The target is the beta subunit of 3-phenylpropionate/cinnamic acid dioxygenase from Bacillales. Its binding site combines an arginine-rich helix, neighboring strands and a methionine-rich loop near the C-terminus.

Target sequence: MSIKKHSEVPLDIKDQIINLLYQEAHYLDNHMYKEWIELLAEDVTYKMPLRETVEGVNINNISSDSAYFEETKASLRTRVNRLYTKSAWVENPATRQRHFISNVFIHQGEKKDEYNVRSYFLFKRSRGSTTDIEEMFGERHDVITKMEGEWRIISRMIIPDQTVMTTMNMSMFL

The binder is a 77-residue miniprotein with two helices and three strands.

Starting sequence: MSERELFRRLRATDDEDEIREILREFFSERGYSDDVRINEFEQDDGDGPSDSYMYIDFFVRDPNGKERHKELYIRKR

Predicted starting complex, target first:
Amino acid sequence: MSIKKHSEVPLDIKDQIINLLYQEAHYLDNHMYKEWIELLAEDVTYKMPLRETVEGVNINNISSDSAYFEETKASLRTRVNRLYTKSAWVENPATRQRHFISNVFIHQGEKKDEYNVRSYFLFKRSRGSTTDIEEMFGERHDVITKMEGEWRIISRMIIPDQTVMTTMNMSMFL
Amino acid sequence: MSERELFRRLRATDDEDEIREILREFFSERGYSDDVRINEFEQDDGDGPSDSYMYIDFFVRDPNGKERHKELYIRKR
Repeated sequence: MSIKKHSEVPLDIKDQIINLLYQEAHYLDNHMYKEWIELLAEDVTYKMPLRETVEGVNINNISSDSAYFEETKASLRTRVNRLYTKSAWVENPATRQRHFISNVFIHQGEKKDEYNVRSYFLFKRSRGSTTDIEEMFGERHDVITKMEGEWRIISRMIIPDQTVMTTMNMSMFL
Repeated sequence: MSERELFRRLRATDDEDEIREILREFFSERGYSDDVRINEFEQDDGDGPSDSYMYIDFFVRDPNGKERHKELYIRKR
């Protein structure tokens, strides 16, 4: 039985993209949000569609009314800045969080140096002194490209496997 | 009320009392108590016209009586 070749993506490119995803998780897990935001392209689209939308409609045409969030780099930067302000006036221990990224599939994208990247995620978070554990799991569909020698995420669609409002806060980055 | 309808209604208002009632309706249908307590409500223009948002930090009480903290970022478009 021969292993079917991923037709266009060299192994060293796959390794670099997987290391990018691990570096991203490292930044987020260590509250390095300014470093994280710089992994995003200036024109990034970053969205989490509603569960109904994924199941019943063309997800490529999702409006903001059909998503938990739909962000630009500017709006993500605003959310990041908010975290630094909130942290300065709250006396609780730092939030502990972990992103587990797995099942990474990488295919050639529409342009040279552009790749379609699918991954699974498991996110867990605990807040200070509480015993509650927040968790979310699902998959991400990314478009990742190399710009001027650096890897950048130009599109991320987050597809949760659970109802978000009753199970989790909407304050995390995935 | 569905999550789609929830977000549609939340995006259509900037009034804290109306936001509280929308959240109360959504959660009470799911067995939460009627007592929604908004802890922080903030509106921000961000760094430009396309990144205005509402931030809503609130508490709800789940069907087992446990208080749950929720946070929402609602982009205004």

Every structure and effect described here comes from computational prediction, with nothing measured. Each variant is built on the best design so far, called the template, and compared with it. Mutated positions always belong to the binder.

## Position 77

Histidine goes in place of Arg77, the terminal residue, which only grazes target Ser64. Once it is in the sequence, predicted affinity is about unchanged. Histidine makes no lasting contact, and there was probably little to lose. The template keeps arginine.

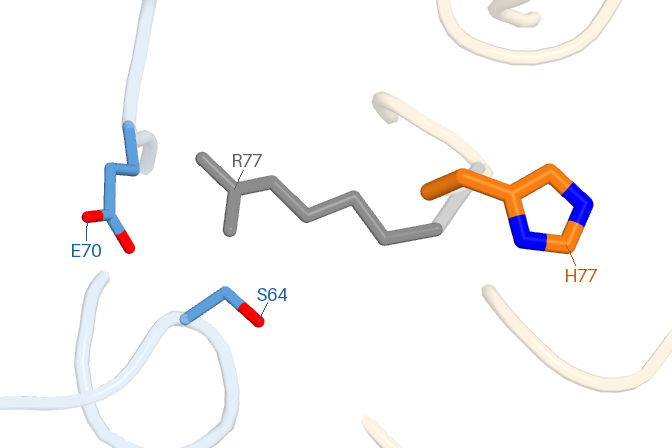
Histidine (orange) in place of Arg77 (gray), with target Ser64 and Glu70 (blue). These views use one predicted model apiece and draw its polar contacts as dashes; a bond that most other predictions lack is treated as absent in the text.

## Positions 44 and 53

This variant has leucine in place of Asp44, which has no stable contact, and methionine in place of Tyr53, which rests on target Thr78. As a result, a great deal of predicted affinity is gained, and this becomes the template.

From adjacent strands, Leu44 meets target Arg82 while Met53 lies across Ser75, Thr78 and Arg79. Arginine has a hydrocarbon stem beneath its charged tip, so nonpolar side chains plausibly suit this helix. Neither mutation can be credited alone.

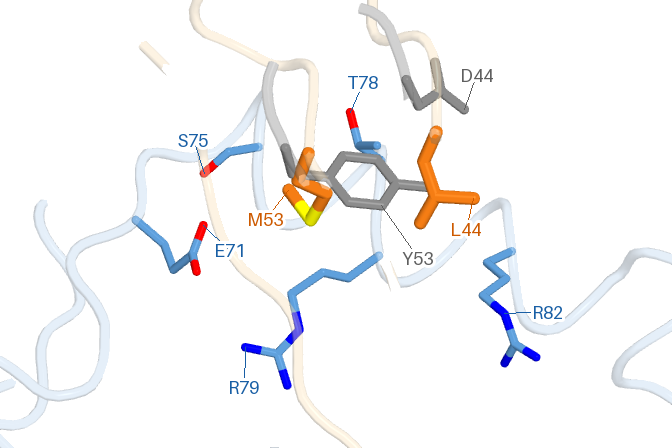
Leucine in place of Asp44 and methionine in place of Tyr53, with target Ser75, Thr78, Arg79 and Arg82.

## Positions 8 and 71

Aspartate goes in place of Arg8, which has no steady partner, and tyrosine in place of Glu71, whose carboxylate on the third strand forms a salt bridge with target Arg127. The computed result is weaker binding, so the template stays.

Tyr71 touches target Trp89 and hydrogen-bonds to Arg127, but a neutral ring may be a poor substitute for the charge pair.

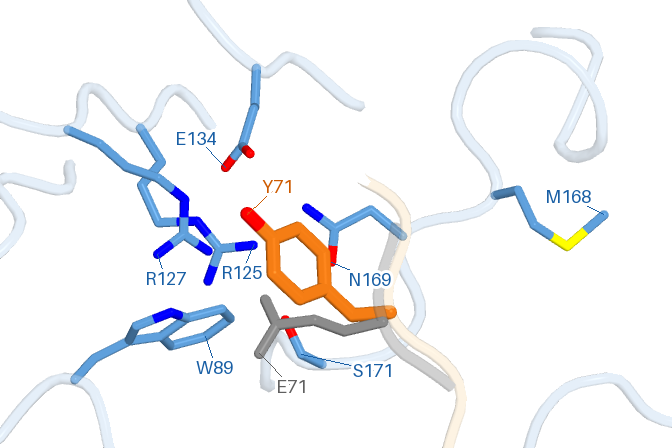
Tyrosine in place of Glu71, with target Trp89, Arg127 and Ser171.

## Position 75

Loop residue Arg75 hydrogen-bonds to the backbone of target Glu70 and leans on target Glu71 and Ser75. One change is made: histidine in place of Arg75. The predicted outcome for binding is a decline, and arginine stays.

Histidine bonds to target Glu71 instead, apparently too short to keep the original contacts.

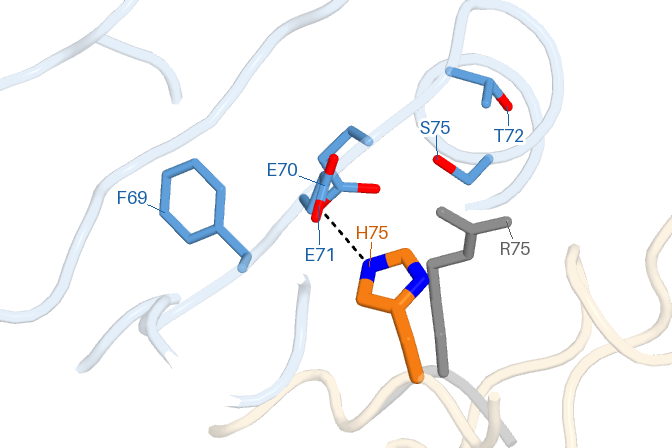
Histidine in place of Arg75, with target Glu70, Glu71 and Ser75.

## Positions 66 and 71

Histidine goes in place of Lys66 and glutamine in place of Glu71. The originals form salt bridges with target Asp132 and Arg127, respectively. In this variant, modelled recognition of the target is poorer, and neither mutation is kept.

Gln71 still hydrogen-bonds to target Arg127, while His66 has no steady contact. Losing either charge pair could explain the drop.

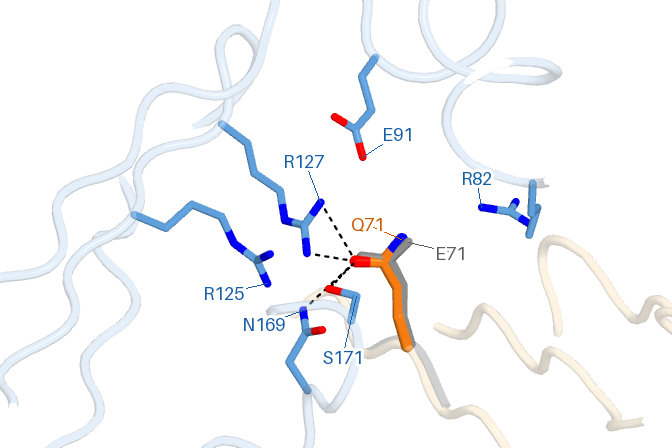
Glutamine in place of Glu71, with target Arg127, Asn169 and Ser171.

## Positions 42, 55 and 73

Here aspartate goes in place of Glu42, glutamate in place of Tyr55 and aspartate in place of Tyr73. All three strand residues contact target Arg82, and Tyr73 also covers target Arg79 and Ser171. Once these mutations are in, predicted affinity is far lower, and the template stands.

Each new acid forms a salt bridge with target Arg79 or Arg82. Charge pairing seemingly cannot replace the broad packing of the tyrosine rings, and crowded acids may repel one another.

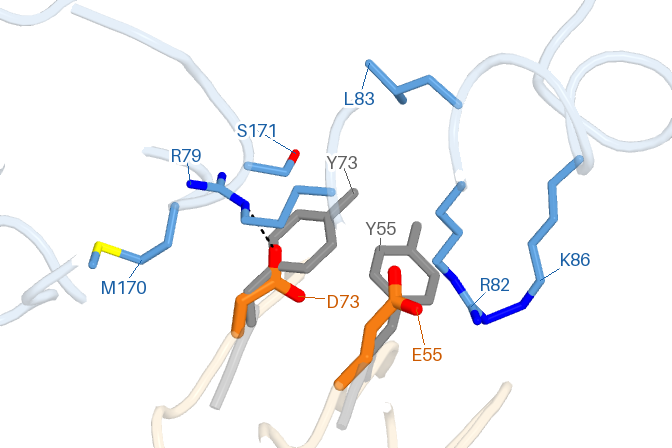
Aspartate in place of Tyr73 and glutamate in place of Tyr55, with target Arg79 and Arg82.

## Positions 4, 7 and 72

This variant puts glutamine in place of Arg4, tyrosine in place of Phe7 and proline in place of Leu72. Their target partners include Glu52, Tyr68 and Met170, respectively. As a result, much predicted affinity is lost, and all three are dropped.

Gln4 shifts to target Asp65, and Tyr7 stays on target Tyr68. Proline fits strands poorly, which may explain why neighboring binder Glu71 loses its backbone hydrogen bond to target Met170, though the mutations' effects are not separated.

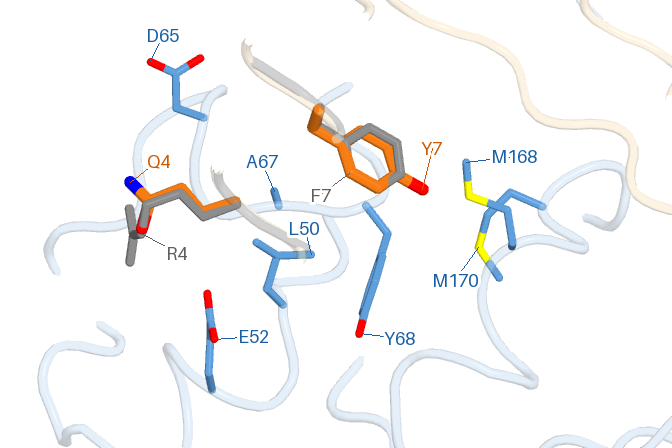
Glutamine in place of Arg4 and tyrosine in place of Phe7, with target Glu52, Asp65 and Tyr68.

## Positions 3, 32 and 71

Aspartate goes in place of Glu3, which touches target Tyr68 and Met165; phenylalanine in place of Tyr32, which brushes target Thr166; and tyrosine in place of Glu71, the partner of target Arg127. Computed for this trio: weaker binding, so none is kept.

Asp3 holds target Tyr68 and Phe32 settles on target Thr166. Tyr71 lacks both the salt bridge and the backbone bond to target Met170, a likely cost.

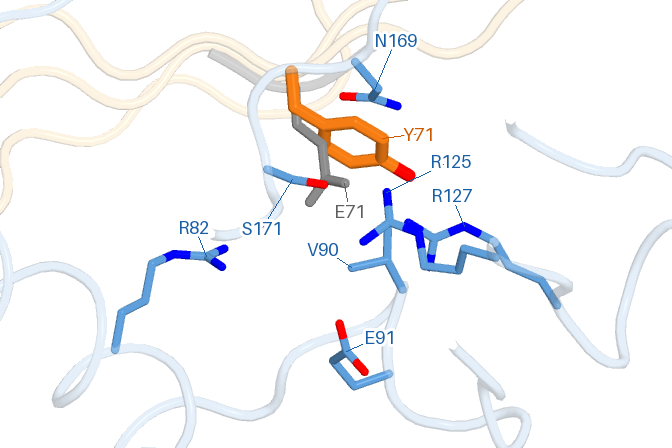
Tyrosine in place of Glu71, with target Arg127, Asn169 and Ser171.

## Positions 11, 53 and 75

Three changes are made: tryptophan in place of Arg11, lysine in place of Met53 and histidine in place of Arg75. Both arginines hydrogen-bond to the target's backbone, while Met53 lies along its helix. The predicted outcome for binding is a decline, leaving the template as it was.

Lys53 gains a salt bridge to target Glu71 but leaves target Thr78. Both backbone anchors disappear, and His75, already unfavorable alone, probably contributes.

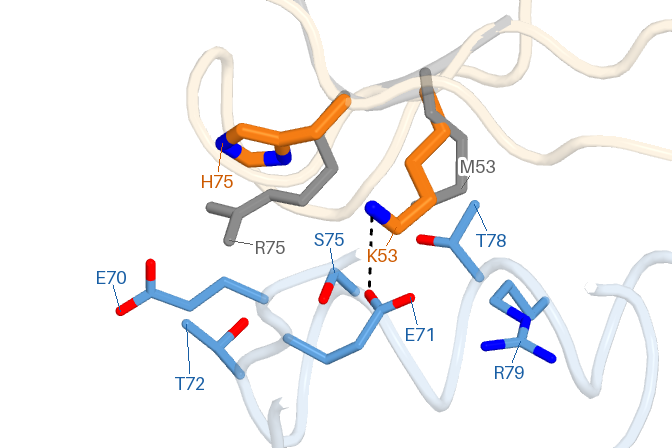
Lysine in place of Met53 and histidine in place of Arg75, with target Glu70, Glu71 and Thr78.

## Position 4

Glutamine goes in place of Arg4, which reaches from the first helix to target Leu50, Glu52, Thr53 and Ser66. In this variant, predicted recognition is essentially intact, and the template is unchanged.

Gln4 keeps only the contact with target Leu50. The lost salt bridge to Glu52 thus seems dispensable, perhaps because water competes for both charges.

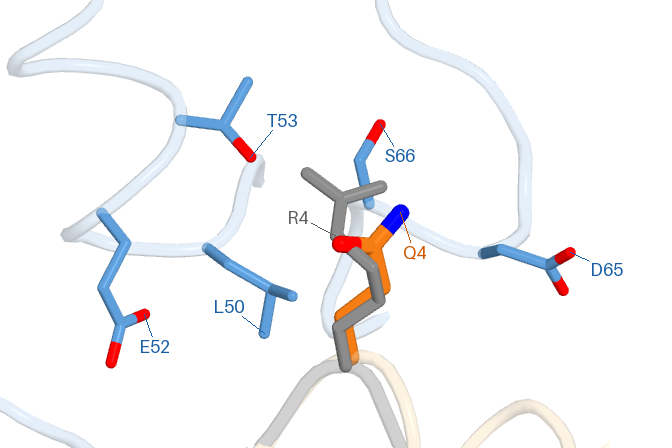
Glutamine in place of Arg4, with target Leu50, Glu52 and Thr53.

## Position 47

Glutamate goes in place of Asp47, a loop residue with no consistent target contact. Once it is in the sequence, predicted affinity is higher, and this becomes the template.

Glu47 forms a salt bridge with target Arg77, probably because one extra methylene brings the same charge within reach. Nearby, binder Asp51 gains a hydrogen bond to target Thr72.

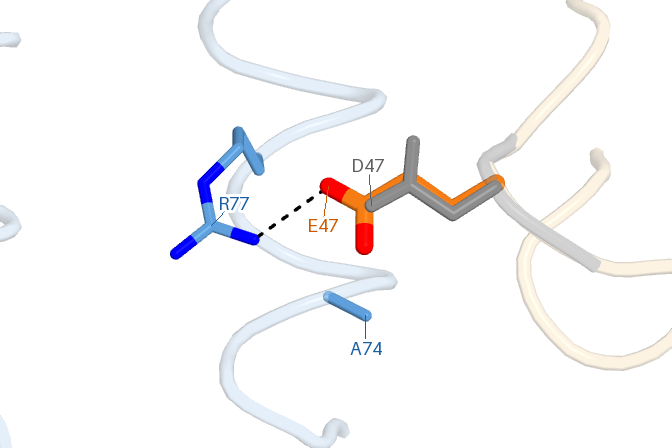
Glutamate in place of Asp47, with target Ala74 and Arg77.

## Positions 26, 44 and 51

Isoleucine goes in place of Phe26, which sits on target Met165; glutamate in place of Leu44, on target Thr78 and Arg82; and leucine in place of Asp51, bonded to target Thr72. As a result, predicted affinity falls sharply, and the variant is set aside.

The complex cannot be modelled reliably, so no new contacts are available to explain the loss.

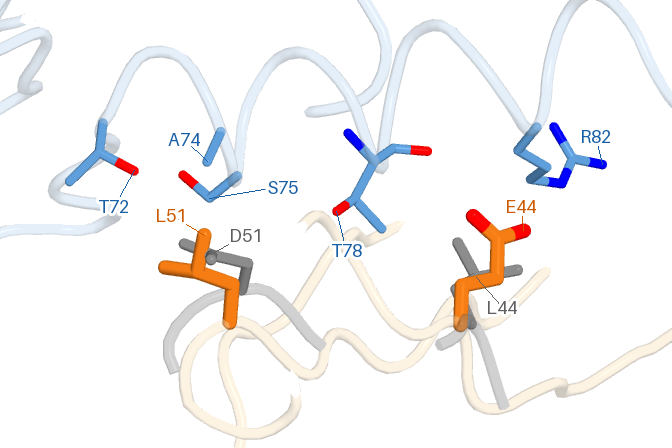
Leucine in place of Asp51 and glutamate in place of Leu44, overlaid on the template's pose, with target Thr72, Thr78 and Arg82.

## Positions 47, 64 and 71

This variant has aspartate in place of both Glu47 and Asn64, and tyrosine in place of Glu71. The glutamates pair with target Arg77 and Arg127, while Asn64 has no steady partner. Computed binding is much weaker, so the template holds.

Both salt bridges vanish, although Tyr71 still lies against target Arg127. Asp64 finds no partner, making the lost charge pairs the likelier cause.

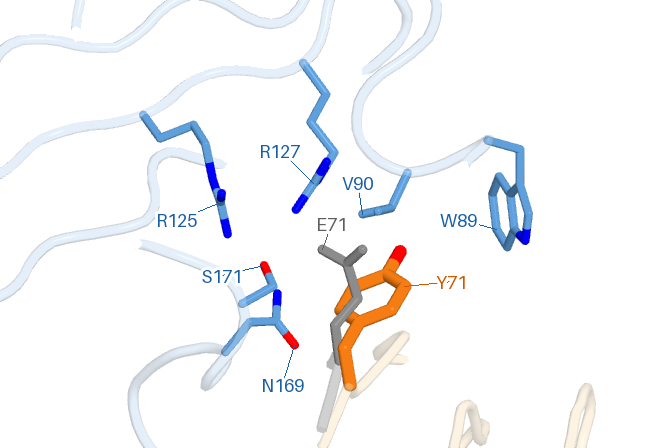
Tyrosine in place of Glu71, with target Arg125, Arg127 and Asn169.

## Position 51

Asp51 hydrogen-bonds to target Thr72 and, through its own backbone, to target Thr78. The binder receives phenylalanine in place of Asp51. The expected outcome for binding is a decline, and aspartate stays.

The ring still touches target Ala74 and Ser75, but both hydrogen bonds go, as does binder Glu47's salt bridge. Aspartate may hold this whole loop in position.

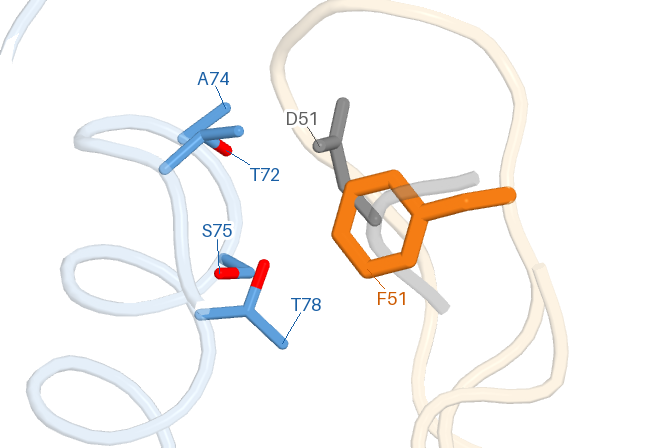
Phenylalanine in place of Asp51, with target Thr72, Ala74, Ser75 and Thr78.

## Positions 42 and 51

Tyrosine goes in place of Glu42, which pairs with target Arg82, and isoleucine in place of Asp51, the partner of target Thr72 and Thr78. In this variant, predicted recognition is far poorer, and neither mutation is kept.

Ile51 touches only target Ser75. Tyr42 merely skims target Arg82, which also loses its bridge to binder Glu40. The two sets of polar losses may add up.

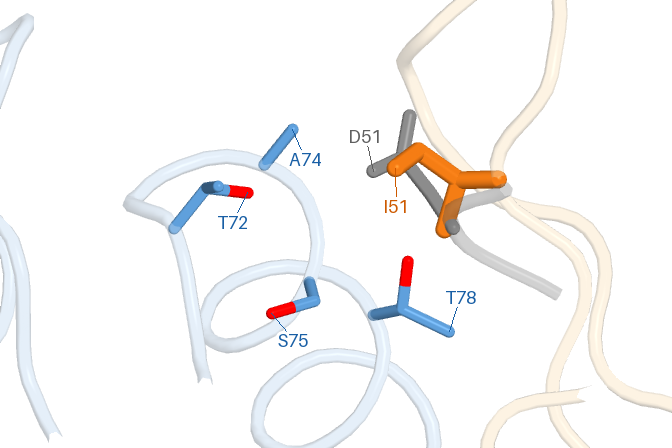
Isoleucine in place of Asp51, with target Thr72, Ser75 and Thr78.

## Positions 47, 70 and 75

Valine goes in place of Glu47, isoleucine in place of Lys70 and lysine in place of Arg75. Glu47 pairs with target Arg77, and the other two hydrogen-bond to the target's backbone. Once all three are in, predicted affinity is much lower, and the template stays.

Lys75 preserves the bond to target Glu70. Val47 and Ile70 cannot make their predecessors' polar contacts, which probably matters more.

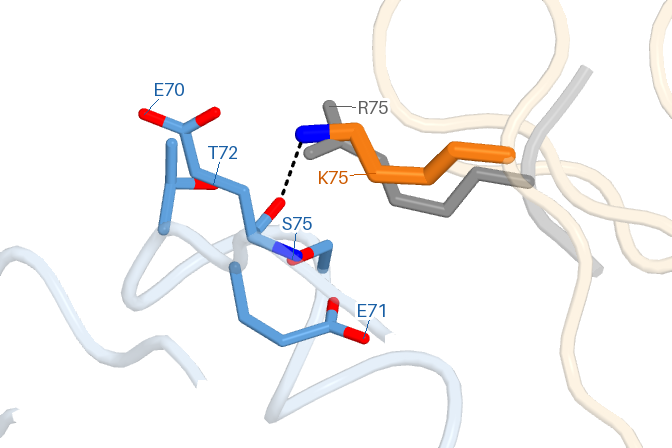
Lysine in place of Arg75, with target Glu70, Glu71 and Ser75.

## Positions 3, 7 and 45

Aspartate goes in place of Glu3, methionine in place of Phe7 and glutamate in place of Asp45. The first two touch target Tyr68 and Met165, while Asp45 grazes target Thr78. As a result, predicted affinity is gained, and this becomes the template.

Asp3 and Met7 keep target Tyr68 but let go of Met165, and Glu45 remains marginal. Binder Glu40 gains a hydrogen bond to target Ser87, yet the contacts do not clearly explain the improvement.

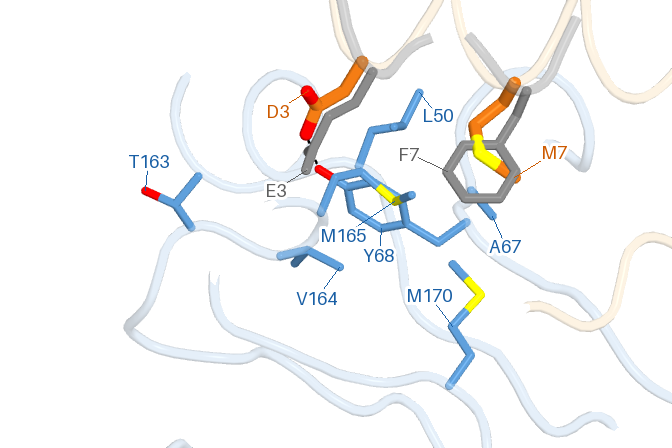
Aspartate in place of Glu3 and methionine in place of Phe7, with target Tyr68, Met165 and Met170.

## What the target favors

That last variant is the best overall, with predicted binding far above the start. It carries Asp3, Met7, Leu44, Glu45, Glu47 and Met53.

Final sequence: MSDRELMRRLRATDDEDEIREILREFFSERGYSDDVRINEFEQLEGEGPSDSMMYIDFFVRDPNGKERHKELYIRKR

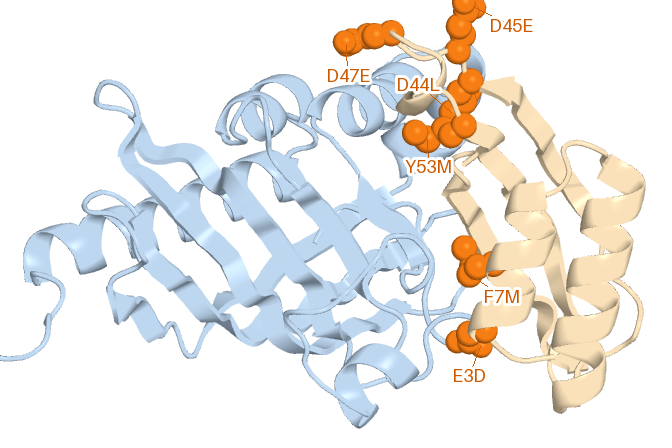
The final complex, with the target pale blue, the binder pale orange and side chains that differ from the start as orange spheres.

Along the target's helix, the predictions favor a mix of packing and charge. Binder Leu44, Met53, Tyr55 and Tyr73 cover target Thr78, Arg79 and Arg82, while glutamates at 40, 42 and 47 reach the tips of target Arg82 and Arg77. Length appears to matter at 47, and position 51 favors aspartate over a nonpolar side chain.

At the methionine-rich loop, they favor a regular third strand, with binder Glu71 pairing with target Arg127 and bonding to the backbone of target Met170. Binder Leu6, Phe26 and Leu72 supply nonpolar cover for target Met165. Nearby, Asp3 and Met7 hold target Tyr68, and Arg75 anchors to the target's backbone.

Positions 4 and 77 tolerate the mutations tried. The predictions argue against histidine at 75 and, on the evidence of combined mutations, against neutral residues at 71, proline at 72 and acids in place of Tyr55 and Tyr73.